The site on this helix-turn-helix domain protein posed a problem of mixed chemistry. Its helices and loops presented arginines and acidic residues alongside leucine, isoleucine and aromatic side chains, so an antibody Fv had to cover nonpolar surface while leaving charged groups either solvated or paired.

Target sequence: MSKVKHKIHYSKLKLARIRAGISQQELSDRSGVPVKSIGNLEQLRRDINRCRVDIVFRLAQALDCSMEDLLDLEKVSYKKG

Starting Fv: VH: QVQLVQSGAEVKKPGASVKVSCKASGYTFIDHGLNWMRQAPGQGLEWMGWITTYTGYATYADKFQGRVTFTLDTSISTAYMELSRLRSDDTAVYYCARVQKEPGYGPGWIGIWGQGTLVTVSS VL: DVVMTQSPLSLPVTLGQPASISCRSSQSVENLVGESSLHWYLQKPGQSPQLLIYLVSNRASGVPDRFSGSGSGTDFTLKISRVEAEDVGVYYCMQNLHTPYTFGQGTKLEIK

Co-folded model of the target and the binder:
């Protein structure tokens, strides 16, 4: 039996932050990224794939994860016939 | 051949400070955060905190807040831990350790450890 | 703080026999995606700790097949199917889901 726990699509940033067990404010303090910016990224009002690379890098290191864990990198966006 | 090489053993008197260095090689220093732990003689492991190597933001375990400072010199791929107002129960081997992470696994875990630095606090 | 409790604290074992070490956490170390942030380290005599098992059951590079990890929720187990002389040392479980990160007290494995 499998549990269906999370059918809602969290942004990858929000998922990573929740997995790390920290608040948006703590992530802001660790990364130097403004808390409002973190909120906009988590709520998909801003596209994290269009952030400066150093912003994504700051967030990834603050969450102890890779940048790939935060970026919306779909493998199917590149298709070869 | 990731390595963390720590500074040598130190003997200190109560009330003094100690600064332990941790020099990284074999990887890009700013890609991975560092954790600091200690181990009193014959005792278990205790986490002291963590520092981001890109921004220099430090998180300290509450027990050490106010006495410990983590700093970096990224130009020589080196991290430092300074512990002040030493007491005899600060006698321990102090370790730095690098976060190991895998894409797709979320937060990482403590991976490679330095060799340890014995700090002895005695009158 | 999450308290990690290991059992037993001292484990004398005959060469070639199995060994089992229990680790219990005072609260769940399972993250949102169902992964438990529970890792095992071995500290051999005179050495720094080395990673043995990560995320409950994954062996670190170079770790022999005789080591296995299992568990979920708050109860975790490290097993050694046949103890060898080089397995002597202190075994620690560690969680890094909740700050502060915490280690178990250690289990000292010795050959009888």
């Amino acid at each position: 039996m499998s549990k269906v726990k999370h059918k809602i699509h969290y942004s990858k940033l929000k998922l990573a932050r929740i997995r790390a067990g920290i608040s948006q404010q703590e992530l802001s303090d660790r990364s130097g990224v403004p808390v409002k910016s973190i909120g906009n990224l988590e709520q998909l009002r801003r596209d994290i794939n269009r952030c400066r690379v150093d912003i994504v890098f700051r967030l990834a290191q603050a969450l102890d994860c890779s940048m790939e864990d935060l970026l919306d990198l779909e493998k199917v966006s590149y298709k070869k016939g | 051949q990731v390595q963390l090489v720590q500074s040598g053993a130190e003997v200190k008197k109560p009330g003094a400070s100690v600064k332990v260095s941790c020099k990284a090689s074999g990887y890009t220093f700013i890609d991975h955060g560092l954790n600091w732990m200690r181990q009193a003689p014959g005792q278990g492991l205790e986490w002291m905190g963590w520092i981001t190597t890109y921004t220099g933001y430090a998180t300290y375990a509450d027990k050490f807040q106010g006495r410990v400072t983590f700093t970096l010199d990224t130009s020589i791929s080196t991290a430092y831990m300074e512990l002040s107002r030493l007491r005899s129960d600060d006698t321990a081997v102090y370790y730095c350790a690098r976060v190991q992470k895998e894409p797709g696994y979320g937060p990482g875990w403590i991976g490679i450890w330095g060799q340890g630095t014995l700090v002895t606090v005695s009158s | 703080d999450v308290v990690m409790t290991q059992s037993p604290l001292s484990l004398p074992v005959t060469l070639g026999q199995p060994a089992s070490i229990s680790c219990r956490s005072s609260q769940s170390v399972e993250n949102l995606v169902g992964e438990s942030s529970l890792h095992w380290y071995l500290q051999k005599p005179g050495q720094s700790p080395q990673l043995l098992i990560y995320l409950v059951s994954n062996r670190a590079s170079g770790v022999p097949d005789r080591f296995s990890g299992s568990g979920s929720g708050t109860d975790f187990t490290l097993k050694i199917s046949r103890v060898e002389a080089e397995d002597v040392g202190v075994y620690y479980c560690m969680q890094n889901l909740h700050t502060p990160y915490t280690f178990g007290q250690g289990t000292k494995l010795e050959i009888k």

All structures and binding effects described here were computed, and none was measured. Binder residues carry H: for the heavy chain or L: for the light chain, and target residues have no prefix. Numbering is sequential along each chain and follows no antibody scheme.

In the starting model, CDR-H1 and CDR-H2 lay against the surface around R30, F57 and Q61. CDR-H3 spanned R19 and the loop at D64 and C65, while CDR-L1 met L15, I18 and R19. Each mutant was built on and compared with the incumbent, the best design up to that point.

## Mutant 1: H:D31V

H:D31V, in CDR-H1, far outperformed the starting design in silico and became the incumbent. The aspartate had only grazed F57 and Q61, and valine did the same while also brushing D64. Elsewhere, H:T59 gained a hydrogen bond to E26, and H:T53 and H:Y54 lost their backbone bonds to Q61. These contacts did not account for so large a gain. Valine may have avoided the cost of partly desolvating a carboxylate beside a phenyl ring.

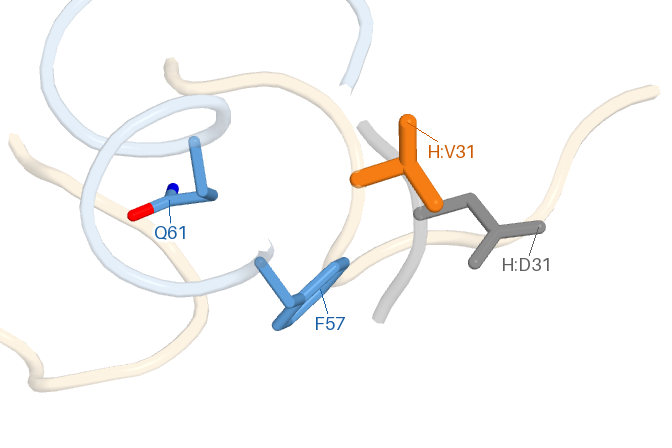
H:D31V near F57 and Q61, with the old side chain in gray, the new one in orange and target residues in blue. Dashes in these pictures mark polar contacts in a single prediction; some don't hold up in repeat predictions, and the text doesn't count them.

## Mutant 2: H:Y105K

The CDR-H3 substitution H:Y105K ranked lower and was dropped. Tyrosine had rested against L15 and R19 and formed a backbone hydrogen bond to R19, whereas lysine made only a glancing contact with D69. A flexible cation was probably a poor replacement for a ring that could cover both a leucine and an arginine.

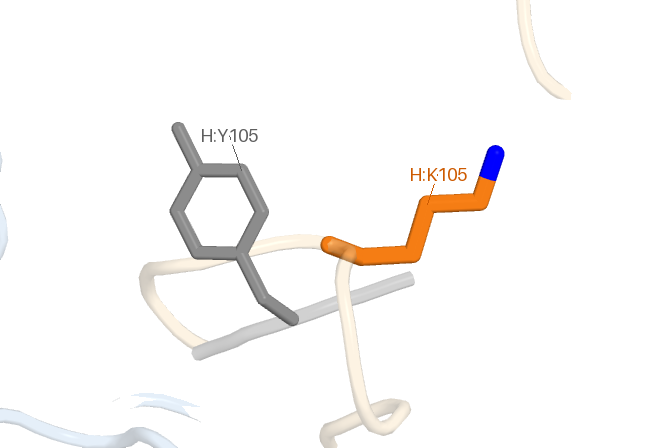
H:Y105K, with the old binder superimposed on the new pose.

## Mutant 3: H:Y57N

Predicted binding was weaker with H:Y57N in CDR-H2, so the tyrosine stayed. Its ring had lain across D29 and R30. Asparagine still packed against R30 and hydrogen-bonded to the backbone of both residues, but those bonds, made in competition with water, apparently did not repay the lost aromatic surface.

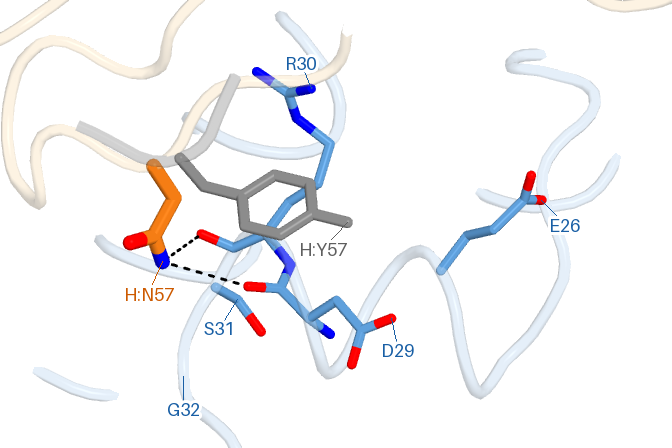
H:Y57N with target residues E26, D29, R30, S31 and G32.

## Mutant 4: L:N31G

L:N31G, in CDR-L1, ranked far worse and was discarded. Asparagine had packed against I18, while glycine held no lasting contact. The pose shifted, L:L32 came off I18, and L:V33 came off Y10. The loss of these neighbouring contacts suggested that the asparagine helped shape a loop that glycine left too flexible.

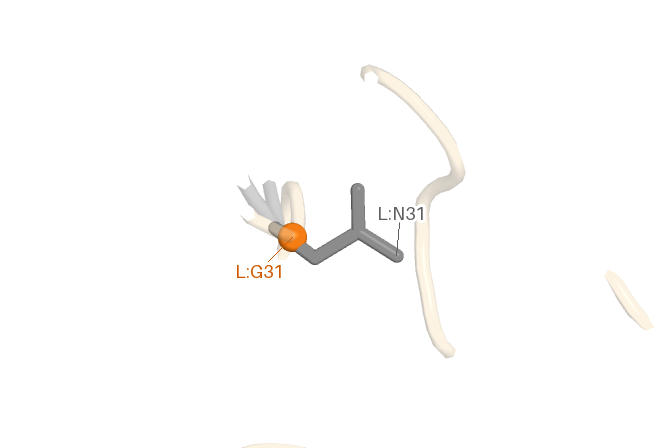
L:N31G, with the earlier binder overlaid on the mutant's pose.

## Mutant 5: H:G108H

H:G108H, in CDR-H3, was predicted to be harmless, ranking about level with the incumbent without replacing it. Both glycine and histidine made a backbone-to-backbone hydrogen bond with D64. That bond needed no particular side chain, which probably explained the tolerance.

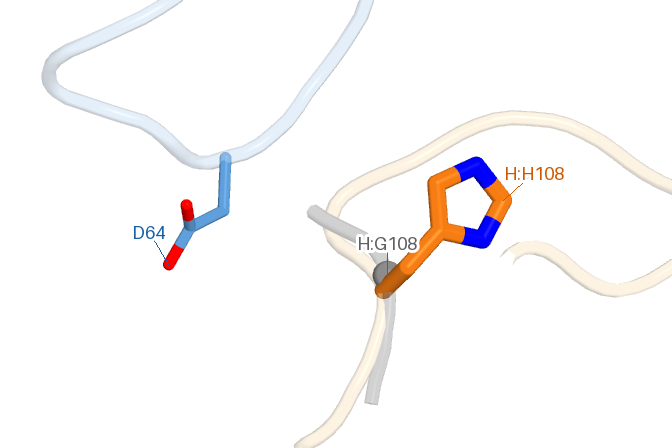
H:G108H beside target residue D64.

## Mutant 6: H:G33Q

The ranking was essentially unchanged by H:G33Q in CDR-H1, and glycine was retained. Where glycine had scarcely reached D64, glutamine packed against A62 and D64 and hydrogen-bonded to R30 and the backbone of Q61 and A62. However, H:W50 lost its packing against A62. That loss, with the cost of ordering and desolvating a long polar side chain, may have cancelled the gains.

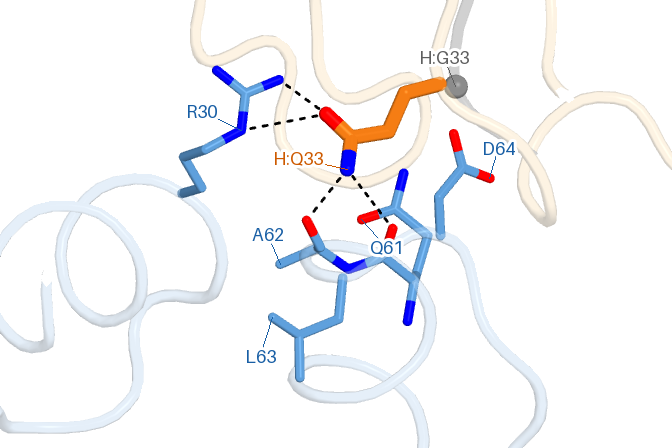
H:G33Q among target residues R30, Q61, A62, L63 and D64.

## Mutant 7: L:S37R

L:S37R, in CDR-L1, ranked higher and was carried forward with H:D31V. Serine and arginine alike made only marginal contact with R19. Across the interface, H:V31, H:T53 and H:Y54 gained backbone hydrogen bonds to Q61, while H:T59 lost its bond to E26 and L:N31 its packing against I18. The local contacts offered no explanation, so the benefit may have come indirectly, from how the loops were seated.

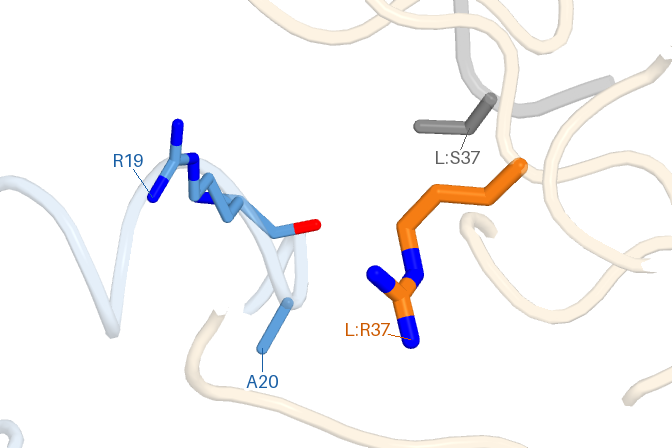
L:S37R near target residues R19 and A20.

## Mutant 8: H:P107V

H:P107V, in CDR-H3, was predicted to be very harmful and was rejected. Proline had nestled against A16, R19 and A20, but valine only skimmed L63, D64 and C65. H:Y105 lost its backbone bond to R19, and L:V33 traded Y10 for R19. The proline ring probably both supplied a compact nonpolar surface and held the turn against this helix.

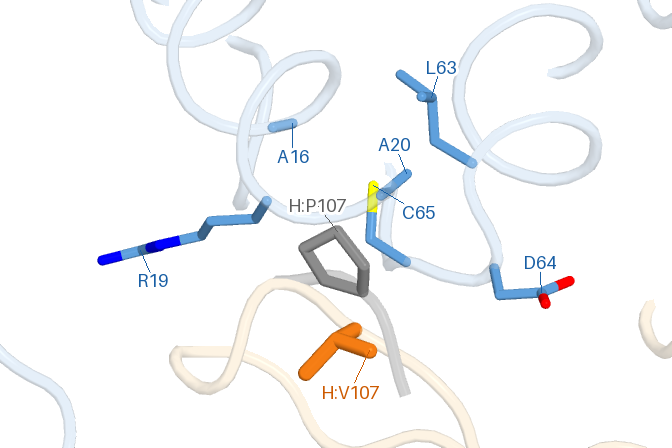
H:P107V with target residues A16, R19, A20, L63, D64 and C65.

## Mutant 9: L:L97I

The CDR-L3 substitution L:L97I ranked about the same, and the incumbent stood. Leucine and isoleucine each packed against G21. With no side chain there to fit around, the difference in branching seemed to matter little.

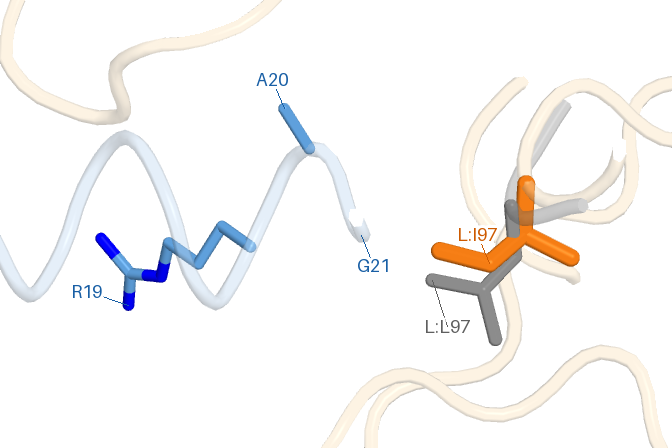
L:L97I beside target residues R19, A20 and G21.

## Mutant 10: H:W50F

Predicted binding was stronger with H:W50F in CDR-H2, which joined H:D31V and L:S37R in the incumbent. Tryptophan had contacted R30 and A62, whereas phenylalanine kept only R30, and H:V31 lost its backbone bond to Q61. Losses alone could not explain an improvement. The smaller ring may have fitted more easily while still offering the arginine an aromatic surface.

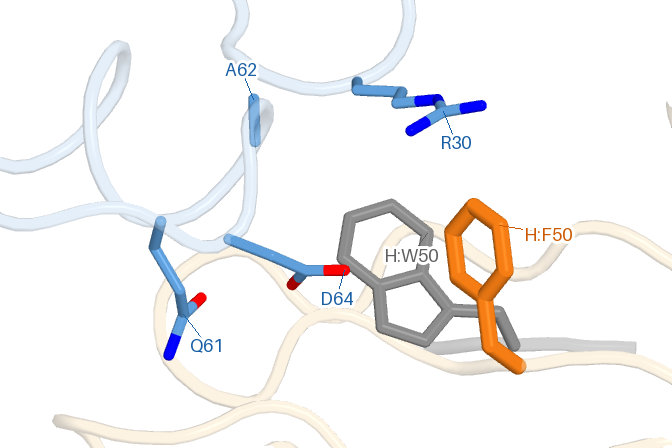
H:W50F with target residues R30, Q61, A62 and D64.

## Mutant 11: H:G106R

H:G106R, in CDR-H3, underperformed by a wide margin in silico and was set aside. Glycine had sat lightly against R19, D64, C65 and D69. Despite the acidic residues nearby, the new arginine ended up close to R19. Repulsion between the two likely outweighed the gains elsewhere, namely packing of H:I30 against F57 and H:Y105 against K12, and a backbone bond from H:G104 to R19.

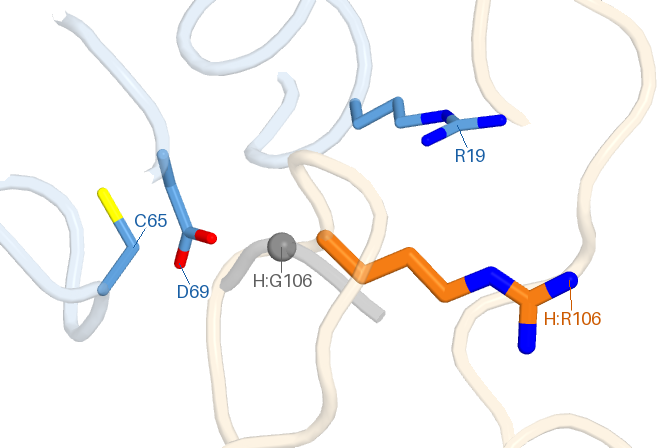
H:G106R near target residues R19, C65 and D69.

## Mutant 12: L:N96P

L:N96P, in CDR-L3, ranked worse and was not kept. Asparagine had brushed A20, and proline made no persistent contact. L:E35 stopped packing against R19, and H:Y54 lost its hydrogen bonds to D54 and Q61. Proline restricts the backbone and lacks an amide hydrogen, so a change in loop shape may have spread to both chains.

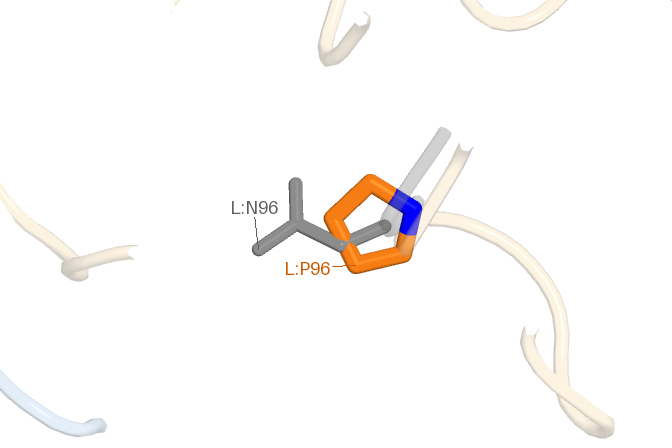
Close-up of the L:N96P substitution.

## Mutant 13: H:T52S

H:T52S, in CDR-H2, ranked far lower, leaving the incumbent in place. Threonine had only slight contact with R30 and Q61. Serine added a hydrogen bond to Q61, while L:E35 lost its packing against R19. These changes poorly explained the size of the drop. The threonine's branched side chain may have braced the loop from within.

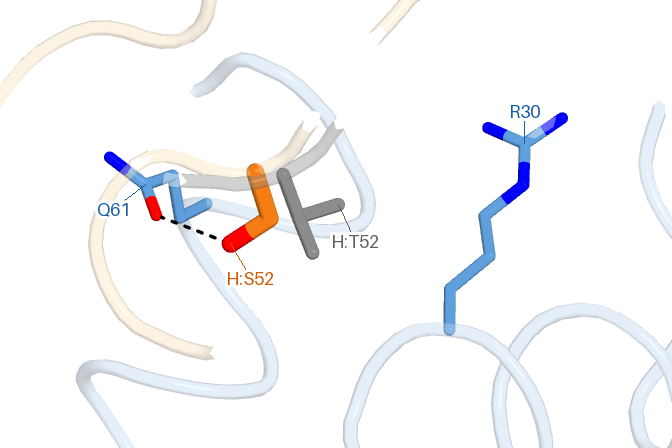
H:T52S beside target residues R30 and Q61.

## Mutant 14: L:R37F

Predicted binding was much weaker with L:R37F in CDR-L1, so arginine remained. Neither side chain did more than graze R19. With phenylalanine, L:V33 lost its packing against Y10 and L:E35 against R19, although the heavy chain gained contacts with S31, Q61 and D69. Since serine had also ranked below arginine, a long, charged side chain here may have supported the loop in a way that neither a small residue nor a ring could.

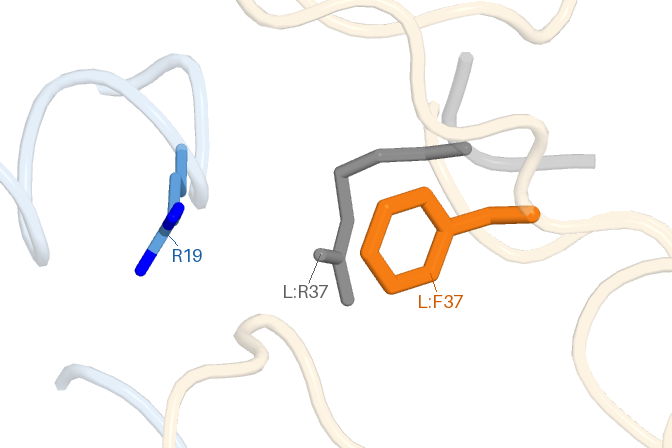
L:R37F near target residue R19.

## Mutant 15: H:T52N

H:T52N, in CDR-H2, was predicted to be strongly harmful and was dropped. Asparagine pressed against Q61, which threonine had only skirted. H:T53 and H:Y54 lost their backbone bonds to Q61, and H:Y54 its bond to D54, while H:I30 gained packing against F57 and H:G104 a backbone bond to D69. Together with the serine result, this suggested that threonine's beta-branched shape mattered more than closer contact with Q61.

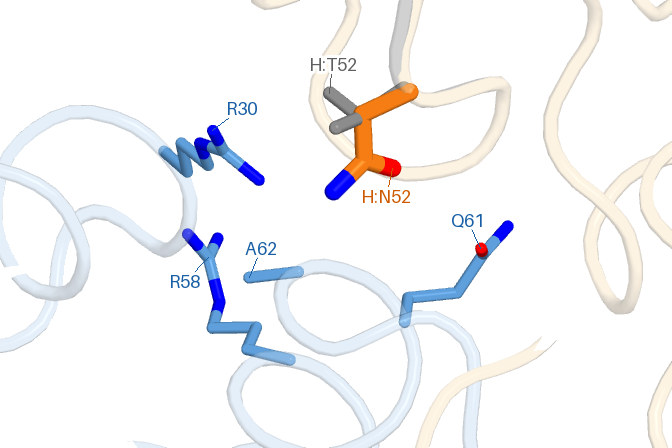
H:T52N among target residues R30, R58, Q61 and A62.

## Mutant 16: L:E35D

L:E35D, in CDR-L1, ranked far worse and was not adopted. Glutamate had both packed against R19 and formed a salt bridge with it. Aspartate kept the bridge but lost the packing, and H:G104 gained a backbone bond to D69. Charge alone appeared insufficient, with glutamate's extra methylene probably letting it lie along the arginine.

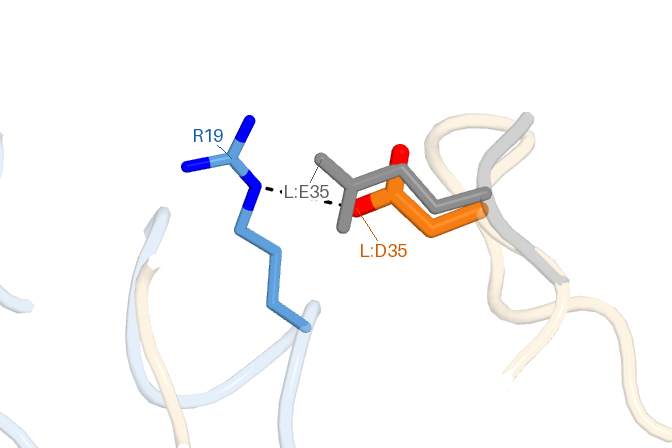
L:E35D beside target residue R19.

## The final design and the target's preferences

The best design was mutant 10, carrying H:D31V, H:W50F and L:S37R. It ranked far higher than the start, and its interface was predicted with moderate confidence.

Final Fv: VH: QVQLVQSGAEVKKPGASVKVSCKASGYTFIVHGLNWMRQAPGQGLEWMGFITTYTGYATYADKFQGRVTFTLDTSISTAYMELSRLRSDDTAVYYCARVQKEPGYGPGWIGIWGQGTLVTVSS VL: DVVMTQSPLSLPVTLGQPASISCRSSQSVENLVGESRLHWYLQKPGQSPQLLIYLVSNRASGVPDRFSGSGSGTDFTLKISRVEAEDVGVYYCMQNLHTPYTFGQGTKLEIK

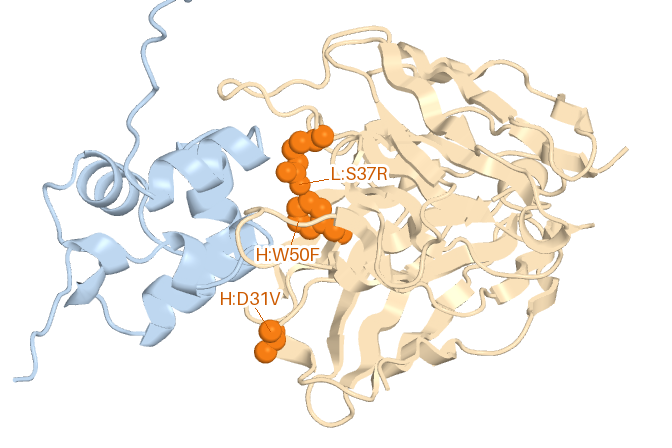
The whole final complex, with the target in pale blue, the binder in pale orange and side chains that differ from the start as orange spheres.

Around R30, F57 and Q61, the predictions favored nonpolar and aromatic side chains supported by hydrogen bonds. In the final model H:V31 and H:Y54 covered F57, H:F50 and H:Y57 covered R30, and the backbones of H:I30, H:T53 and H:Y54 bonded to Q61. H:V99, H:K101 and H:G108 held the loop at D64 and C65, the last through a backbone bond that also tolerated histidine.

Around R19, the predictions favored proline at H:107, tyrosine over lysine at H:105, and an acid with glutamate's reach at L:35. L:N31 bonded to the backbone of R19, while the nonpolar L:L32 and L:V33 covered I18 and Y10. Threonine at H:52 and arginine at L:37 were preferred despite little direct contact, possibly as loop supports.

The changes to avoid, by these predictions, were positive charge at H:105 or H:106, loss of the ring at H:57, and altered backbone freedom through glycine at L:31 or proline at L:96. Extra hydrogen bonds from H:33, H:52 or H:57 were not enough to improve predicted binding.